Swapping side chains on a minibinder for histidinol-phosphatase

We begin with an 88-residue minibinder that has no well-defined place on its target, histidinol-phosphatase: the calculation cannot say with confidence how it sits. The structures and binding effects described here all come from computation, and none is an experimental measurement.

The target sequence: MRLALFDLDNTLLGGDSDHAWGDYLCERGFLDPIAYKTRNDEFYQDYLAGKLDNAAYLNFCLEILGRTEMAVLDAWHSDYMRDCIEPIVLPQALELLKKHRDAGDKLVIITATNRFVTAPIAARLGVETLIATECEMVDGRYSGRSTDIPCFREGKVTRLNRWLEETGYSLDDSYFYSDSMNDLPLLEQVANPVAVDPDPNLRAEAEKRGWPVISLRG

The starting design: GEEEIRRSLAEILNSEELSEEERYVFKSALKKYFIGAEEETPEDMASFVYYIIEKLPEISPELREMLIEFARRFPSPEKRENVIRKLQ

Each mutant is made from the best design so far, which we call the current lead, and is compared with it.

1. We start with I35F, in a loop of the binder, and the mutant is predicted to bind more tightly. With isoleucine there is no dependable placement to examine, whereas the phenylalanine nestles among the target's Y44, Y47, L52 and Y57. Three tyrosines and a leucine make a good setting for a flat, nonpolar ring, which probably gives the binder an anchor. This mutant becomes the current lead.

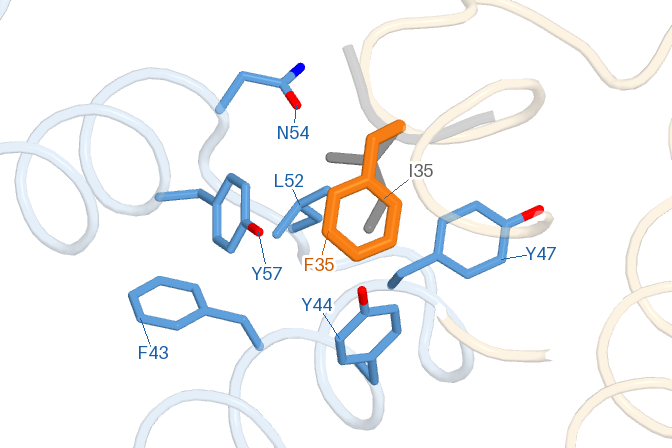
The binder's I35F swap, with the old side chain in gray, the new one in orange, and target residues F43, Y44, Y47, L52, N54 and Y57 in blue. Only one of the repeated predictions is pictured each time, with dashes for its possible hydrogen bonds; the text goes by what most predictions agree on, which may be fewer bonds.

2. Next comes S47Y, in the binder's third helix, and computed binding goes down. The serine hydrogen-bonds to the target's D199 and N201; the tyrosine trades those bonds for packing against M181 and N201. Nearby, binder E43 loses its contacts with target M181 and N201, and binder Y50 leaves target P200, although binder E40 gains packing on target Y47. The large ring may be propping the helix away from the surface. We keep the serine.

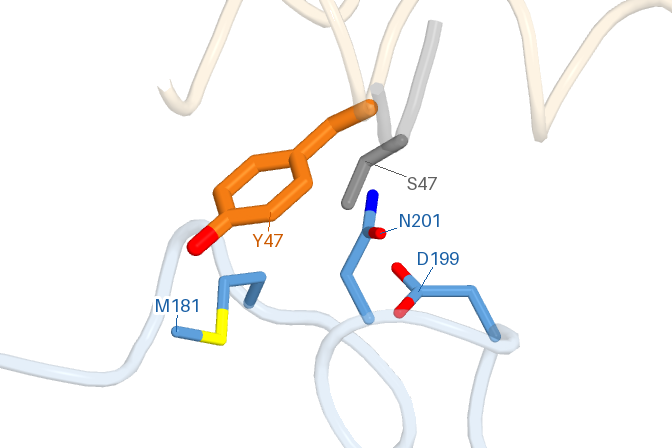
The binder's S47Y swap beside target M181, D199 and N201.

3. With K32R, in the second helix, computed binding is essentially unchanged. The lysine has a backbone hydrogen bond with target N182. Arginine keeps it, and adds a salt bridge to target D179 and a hydrogen bond to target S180. Why no gain? The contacts do not tell us, though polar groups must shed water to pair up, and that cost can cancel the benefit. The current lead stays as it is.

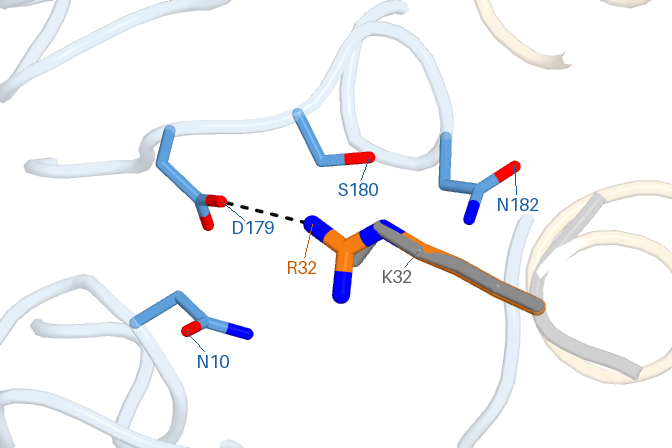
The binder's K32R swap with target N10, D179, S180 and N182.

4. In the same helix we try S28Q, which the calculation neither favors nor disfavors. Serine only grazes target Y44, and the longer glutamine only grazes target H19 and Y44. The extra reach apparently finds no useful partner, and the swap is not kept.

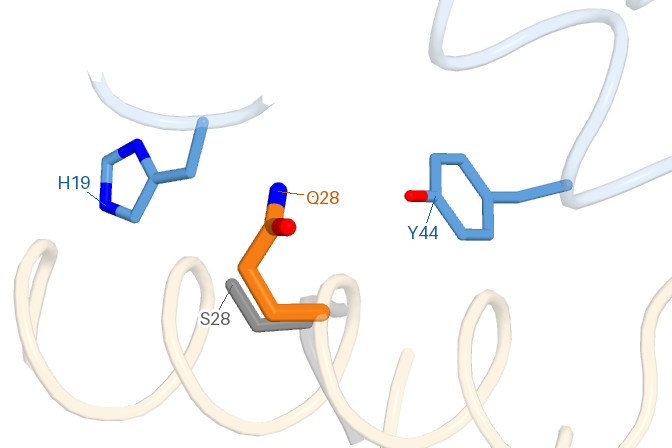
The binder's S28Q swap near target H19 and Y44.

5. E40F, in a binder loop, is predicted to bind more weakly. The glutamate hydrogen-bonds to target Y47, and with phenylalanine the binder can no longer be placed reliably. A carboxylate can accept a hydrogen bond from a tyrosine hydroxyl, a role that a phenyl ring cannot take over, so the missing polar link is a plausible cause. The glutamate stays.

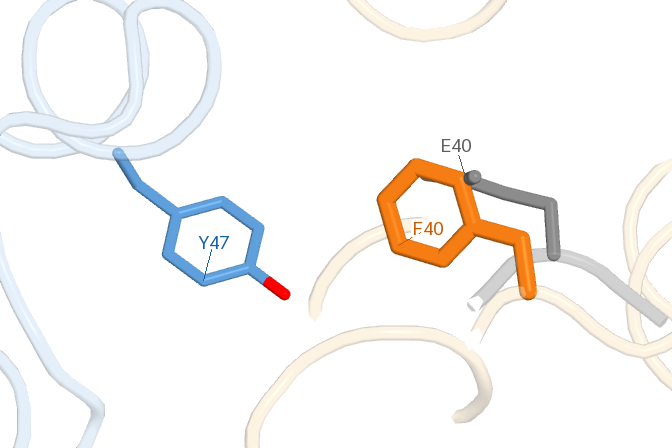
The binder's E40F swap next to target Y47.

6. Now three swaps arrive together, R6K, F35Y and E40D, and computed binding goes down sharply. In the current lead, binder R6 lies against target Y47 and L48, binder F35 sits in the tyrosine-rich patch, and binder E40 hydrogen-bonds to target Y47. The mutant has no settled position. Each change looks mild: lysine lacks arginine's flat end, tyrosine adds a hydroxyl, and aspartate is one carbon shorter. Yet all three positions touch target Y47, so small disturbances may add up. We cannot single one out, and none is kept.

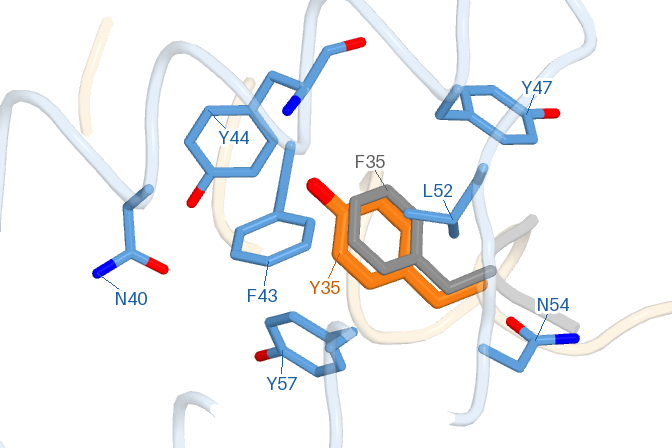
The binder's F35Y swap among target N40, F43, Y44, Y47, L52, N54 and Y57.

7. We turn to L13Y, in the first helix, and computed binding goes up. Leucine reaches only target L48. Tyrosine keeps that contact, extends over target Y44 and Q45, and hydrogen-bonds to target D41. A ring with a polar tip seems well matched to this target helix, which offers a packing surface with an acid at one end. The current lead now carries Y13.

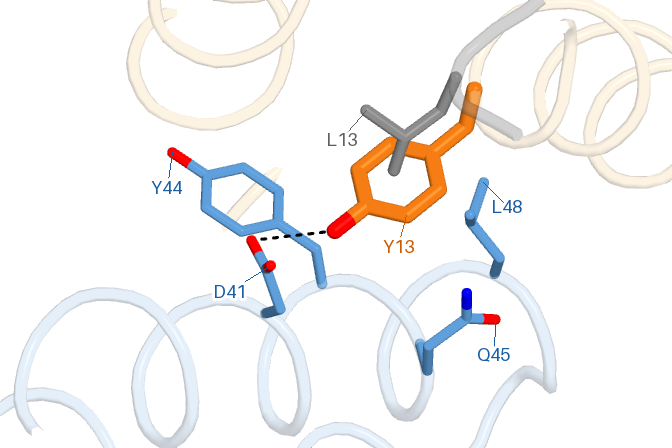
The binder's L13Y swap with target D41, Y44, Q45 and L48.

8. The combination of K32R, K86R and Q88R is favored by the calculation. Binder K32 here just brushes target F152, R153, S180 and N182, while arginine makes a salt bridge to D179, a hydrogen bond to S180 and a backbone hydrogen bond with N182. Binder positions 86 and 88, at the chain's end, have no lasting target contact before or after. It is tempting to credit R32, but that swap alone makes no difference on the earlier lead in mutant 3. The credit belongs to the set, and all three go forward.

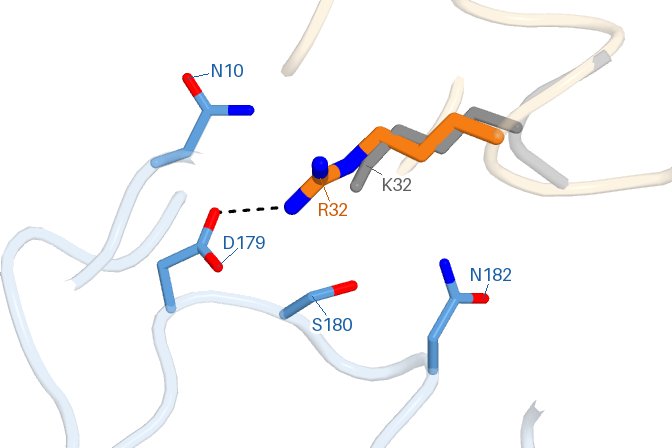
The binder's K32R swap, drawn with target N10, D179, S180 and N182.

9. I59L, in a binder loop, leaves computed binding about where it is. Neither isomer holds a contact with the target, so little change is unsurprising. Elsewhere, binder R6 gains a hydrogen bond to the backbone of target Y47, without evident benefit. We stay with the current lead.

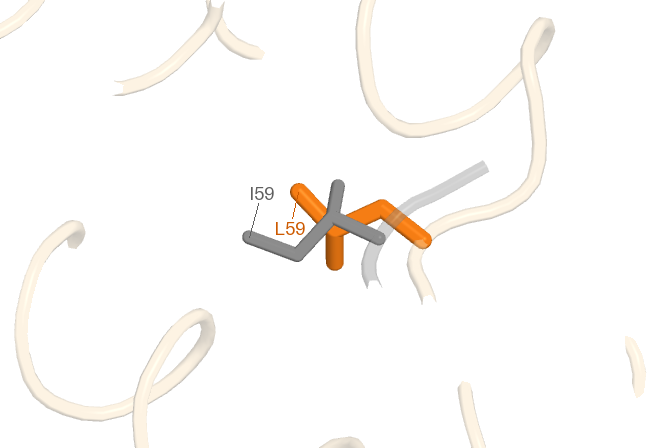
The binder's I59L swap, with no target residue close enough to draw.

10. The mutant carrying E17L, Y24Q and K55E is predicted to bind more weakly. Binder position 17 has no stable contact either way. Binder Y24 hydrogen-bonds to target D23, a link that glutamine does not keep. Binder K55 hydrogen-bonds to target N10 while lying near the like charge of target R217, and glutamate engages neither. Binder A37 picks up packing on target R153, but the lost hydrogen bonds may outweigh it. We cannot divide the blame, and all three swaps are dropped.

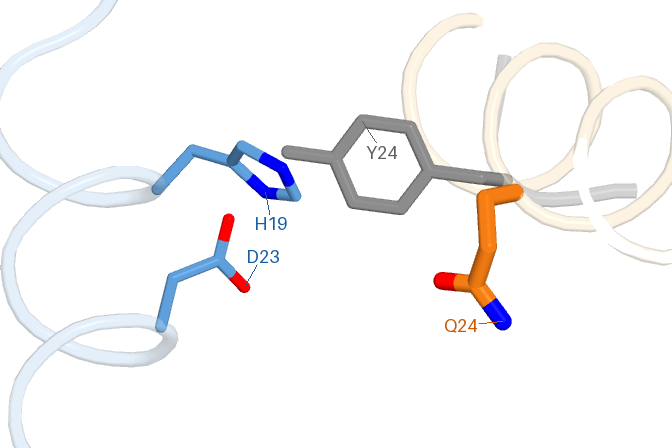
The binder's Y24Q swap beside target H19 and D23.

11. I5L, in the first helix, is disfavored by the calculation. Neither residue has a steady partner on the target, so the contacts leave this unexplained. Moving the side chain's branch point might alter the binder's own packing, but that is a guess. Isoleucine remains.

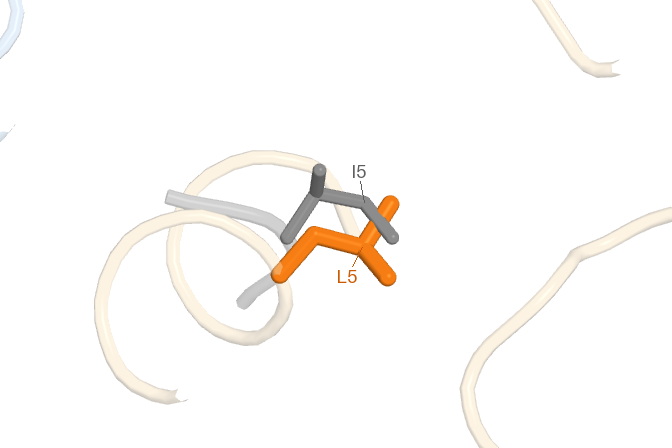
The binder's I5L swap, with no target residue near enough to show.

12. One position along, R6W sends computed binding far down. The arginine rests against target Y47, L48 and G50, whereas with tryptophan the whole arrangement becomes uncertain. Arginine is long and flexible, and can lay its chain along a surface while its charge stays in water. A rigid double ring may be unable to fit in the same way. We keep R6.

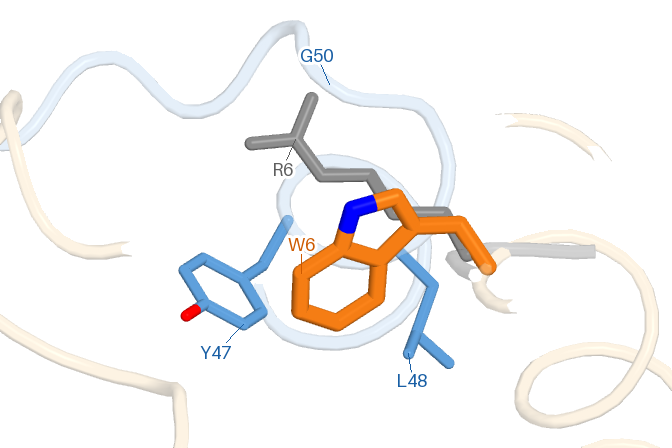
The binder's R6W swap with target Y47, L48 and G50.

13. With P42D, M66Q and N82D together, the binder is predicted to bind more weakly. These positions lie in a loop, the fourth helix and the fifth helix, and none holds on to the target before or after, so the interface offers no explanation. Losing a loop-stiffening proline or a nonpolar methionine could affect the binder's fold. The current lead is unchanged.

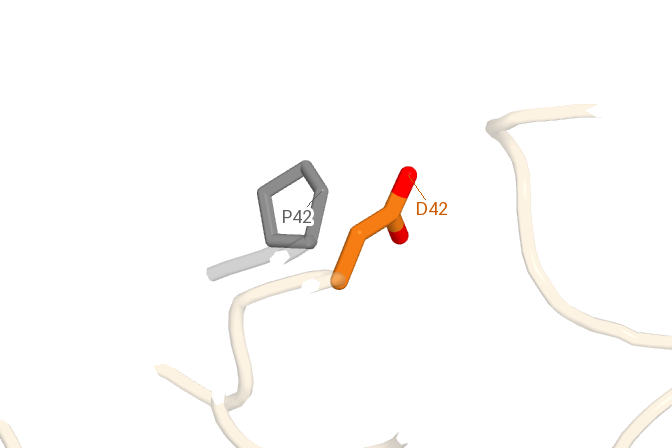
The binder's P42D swap, with no target residue within drawing range.

14. Next we combine M45Y, I59L and N82D, and computed binding goes up. None of these binder positions, in the third helix, a loop and the fifth helix, has a persistent target contact in either form. The visible gain is indirect: binder E40 now packs on target Y47. I59L alone is neutral in mutant 9, and N82D is part of the disfavored mutant 13, but M45Y has not been tested alone, so we cannot assign the improvement. All three join the current lead.

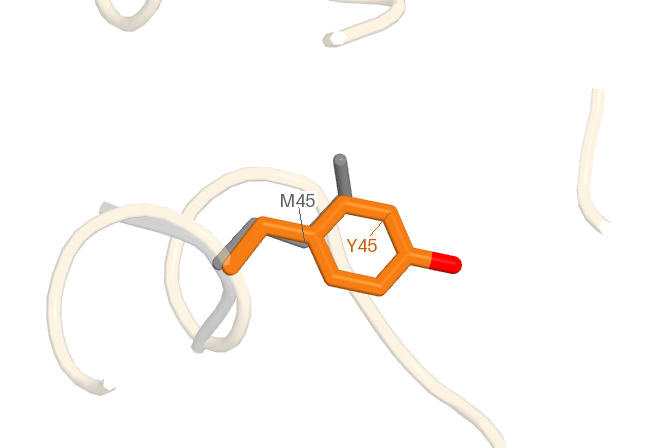
The binder's M45Y swap, with no target residue close enough to appear.

15. Y13L restores the starting residue in the first helix, and the mutant is predicted to bind much more weakly. The hydrogen bond to target D41 disappears, along with the packing on target Y44 and Q45, leaving only L48. Binder K27 also comes near the like charge of target K37, while binder G36 gains a backbone hydrogen bond with target N54. Read alongside mutant 7, this is good evidence that the calculation values the tyrosine, probably for its reach and its hydroxyl. Y13 stays.

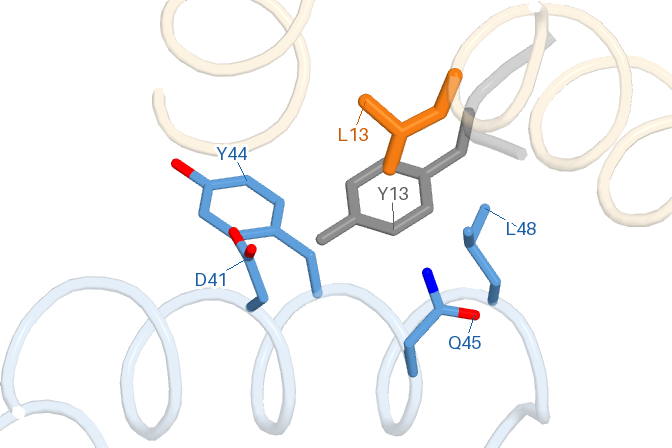
The binder's Y13L swap with target D41, Y44, Q45 and L48.

16. A46I, in the third helix, makes no real difference to computed binding. Alanine and isoleucine both merely skim target N201. The added nonpolar bulk seems to find nothing more to pack against, and we keep the alanine.

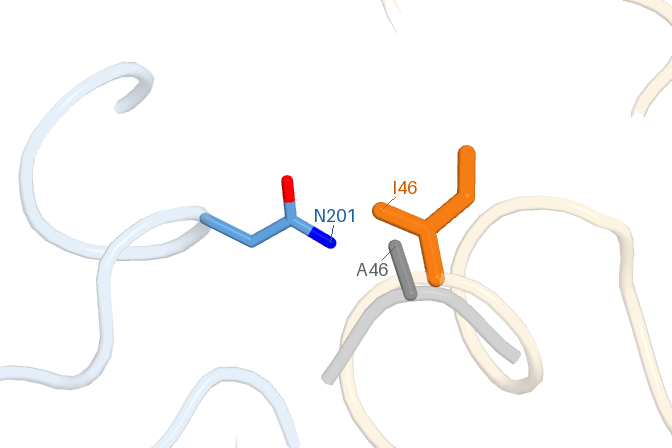
The binder's A46I swap near target N201.

17. K27R, Y50R and R86E together are strongly disfavored by the calculation. At binder position 27, arginine preserves the salt bridge to target D41 and the packing and backbone hydrogen bond with target Y44, but approaches the positive target K37. Binder Y50 packs on target P200 and N201; arginine there touches and hydrogen-bonds to N201 but lets go of P200. Binder R86, which in this lead also rests on P200, loses its contact on becoming glutamate. Elsewhere, binder Y33, G36 and S47 gain contacts with target D199, N54 and N201, respectively, while binder Y24 and K79 lose their hydrogen bonds to target D23 and N201. Uncovering the proline, crowding like charges and breaking those bonds could all contribute. None of the swaps is kept.

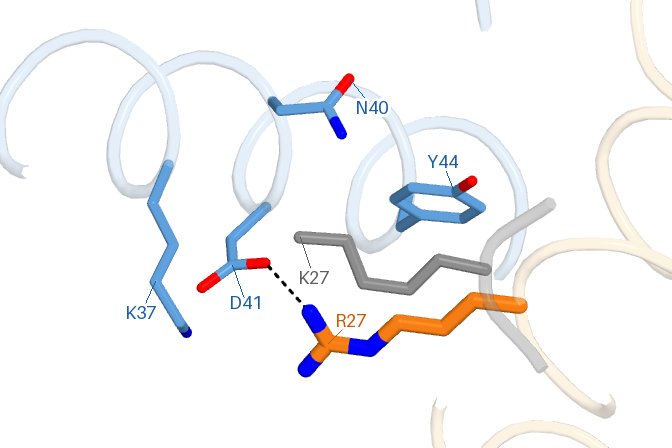
The binder's K27R swap among target K37, N40, D41 and Y44.

18. With R6V, Y13N and R86Q, computed binding drops steeply. In the current lead, binder R6 leans on target L48, binder Y13 spans target D41, Y44, Q45 and L48, and binder R86 meets target P200. All three replacements are shorter, and the calculation no longer finds a convincing way to seat the binder. Mutant 15 makes the loss of Y13 a reasonable suspect, though this mutant does not isolate it. The current lead stands.

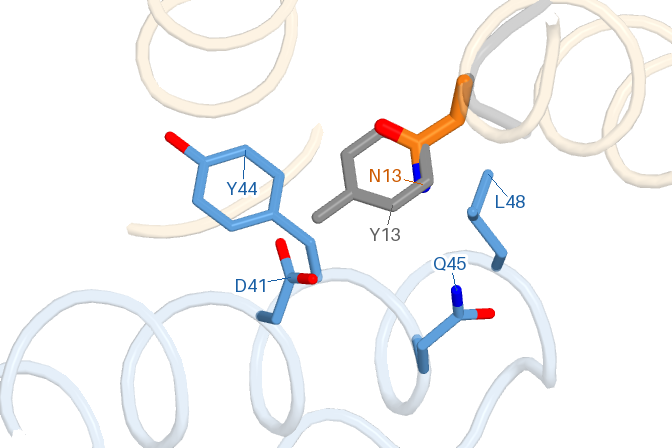
The binder's Y13N swap, with the mutant laid onto the earlier design's pose, beside target D41, Y44, Q45 and L48.

The best design overall is therefore mutant 14, which carries L13Y, K32R, I35F, M45Y, I59L, N82D, K86R and Q88R. It is predicted to bind far more tightly than the starting design, and its interface is modelled with confidence.

Its sequence: GEEEIRRSLAEIYNSEELSEEERYVFKSALKRYFFGAEEETPEDYASFVYYIIEKLPELSPELREMLIEFARRFPSPEKREDVIRRLR

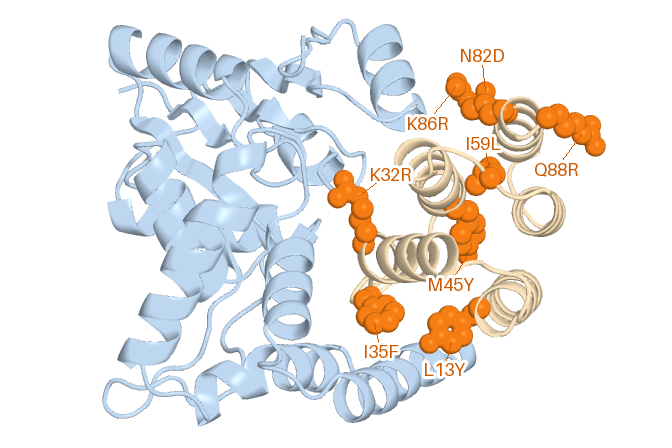
The whole final complex, with the target in pale blue, the binder in pale orange, and the side chains that differ from the start as orange spheres.

So what does this target want from a binder? Above all, the predictions favor two aromatic side chains, each supported by a single swap: phenylalanine at binder position 35, among target Y44, Y47, L52 and Y57, and tyrosine at position 13, lying along target Y44, Q45 and L48 and hydrogen-bonding to D41. Around them, the favored design keeps a flexible arginine at position 6 against target L48, a lysine at 27 paired with target D41, and a glutamate at 40 bonded to target Y47.

Near target D199, P200 and N201, the predictions favor a small hydrogen-bonding serine at binder position 47, with binder Y50 and R86 covering the proline. Complementary charges fill out the modelled interface: binder K31, R32 and D44 pair with target D18, D179 and R153, respectively, while binder Y24 and K55 hydrogen-bond to target D23 and N10. Apart from the serine, none of these is shown to help on its own.

The predictions argue against tryptophan at binder position 6, phenylalanine at 40, tyrosine at 47 and leucine at 13, and against combinations that strip hydrogen bonds or uncover target P200. At this interface they favor a ring where it extends nonpolar packing, and disfavor one where it displaces a polar side chain that already fits.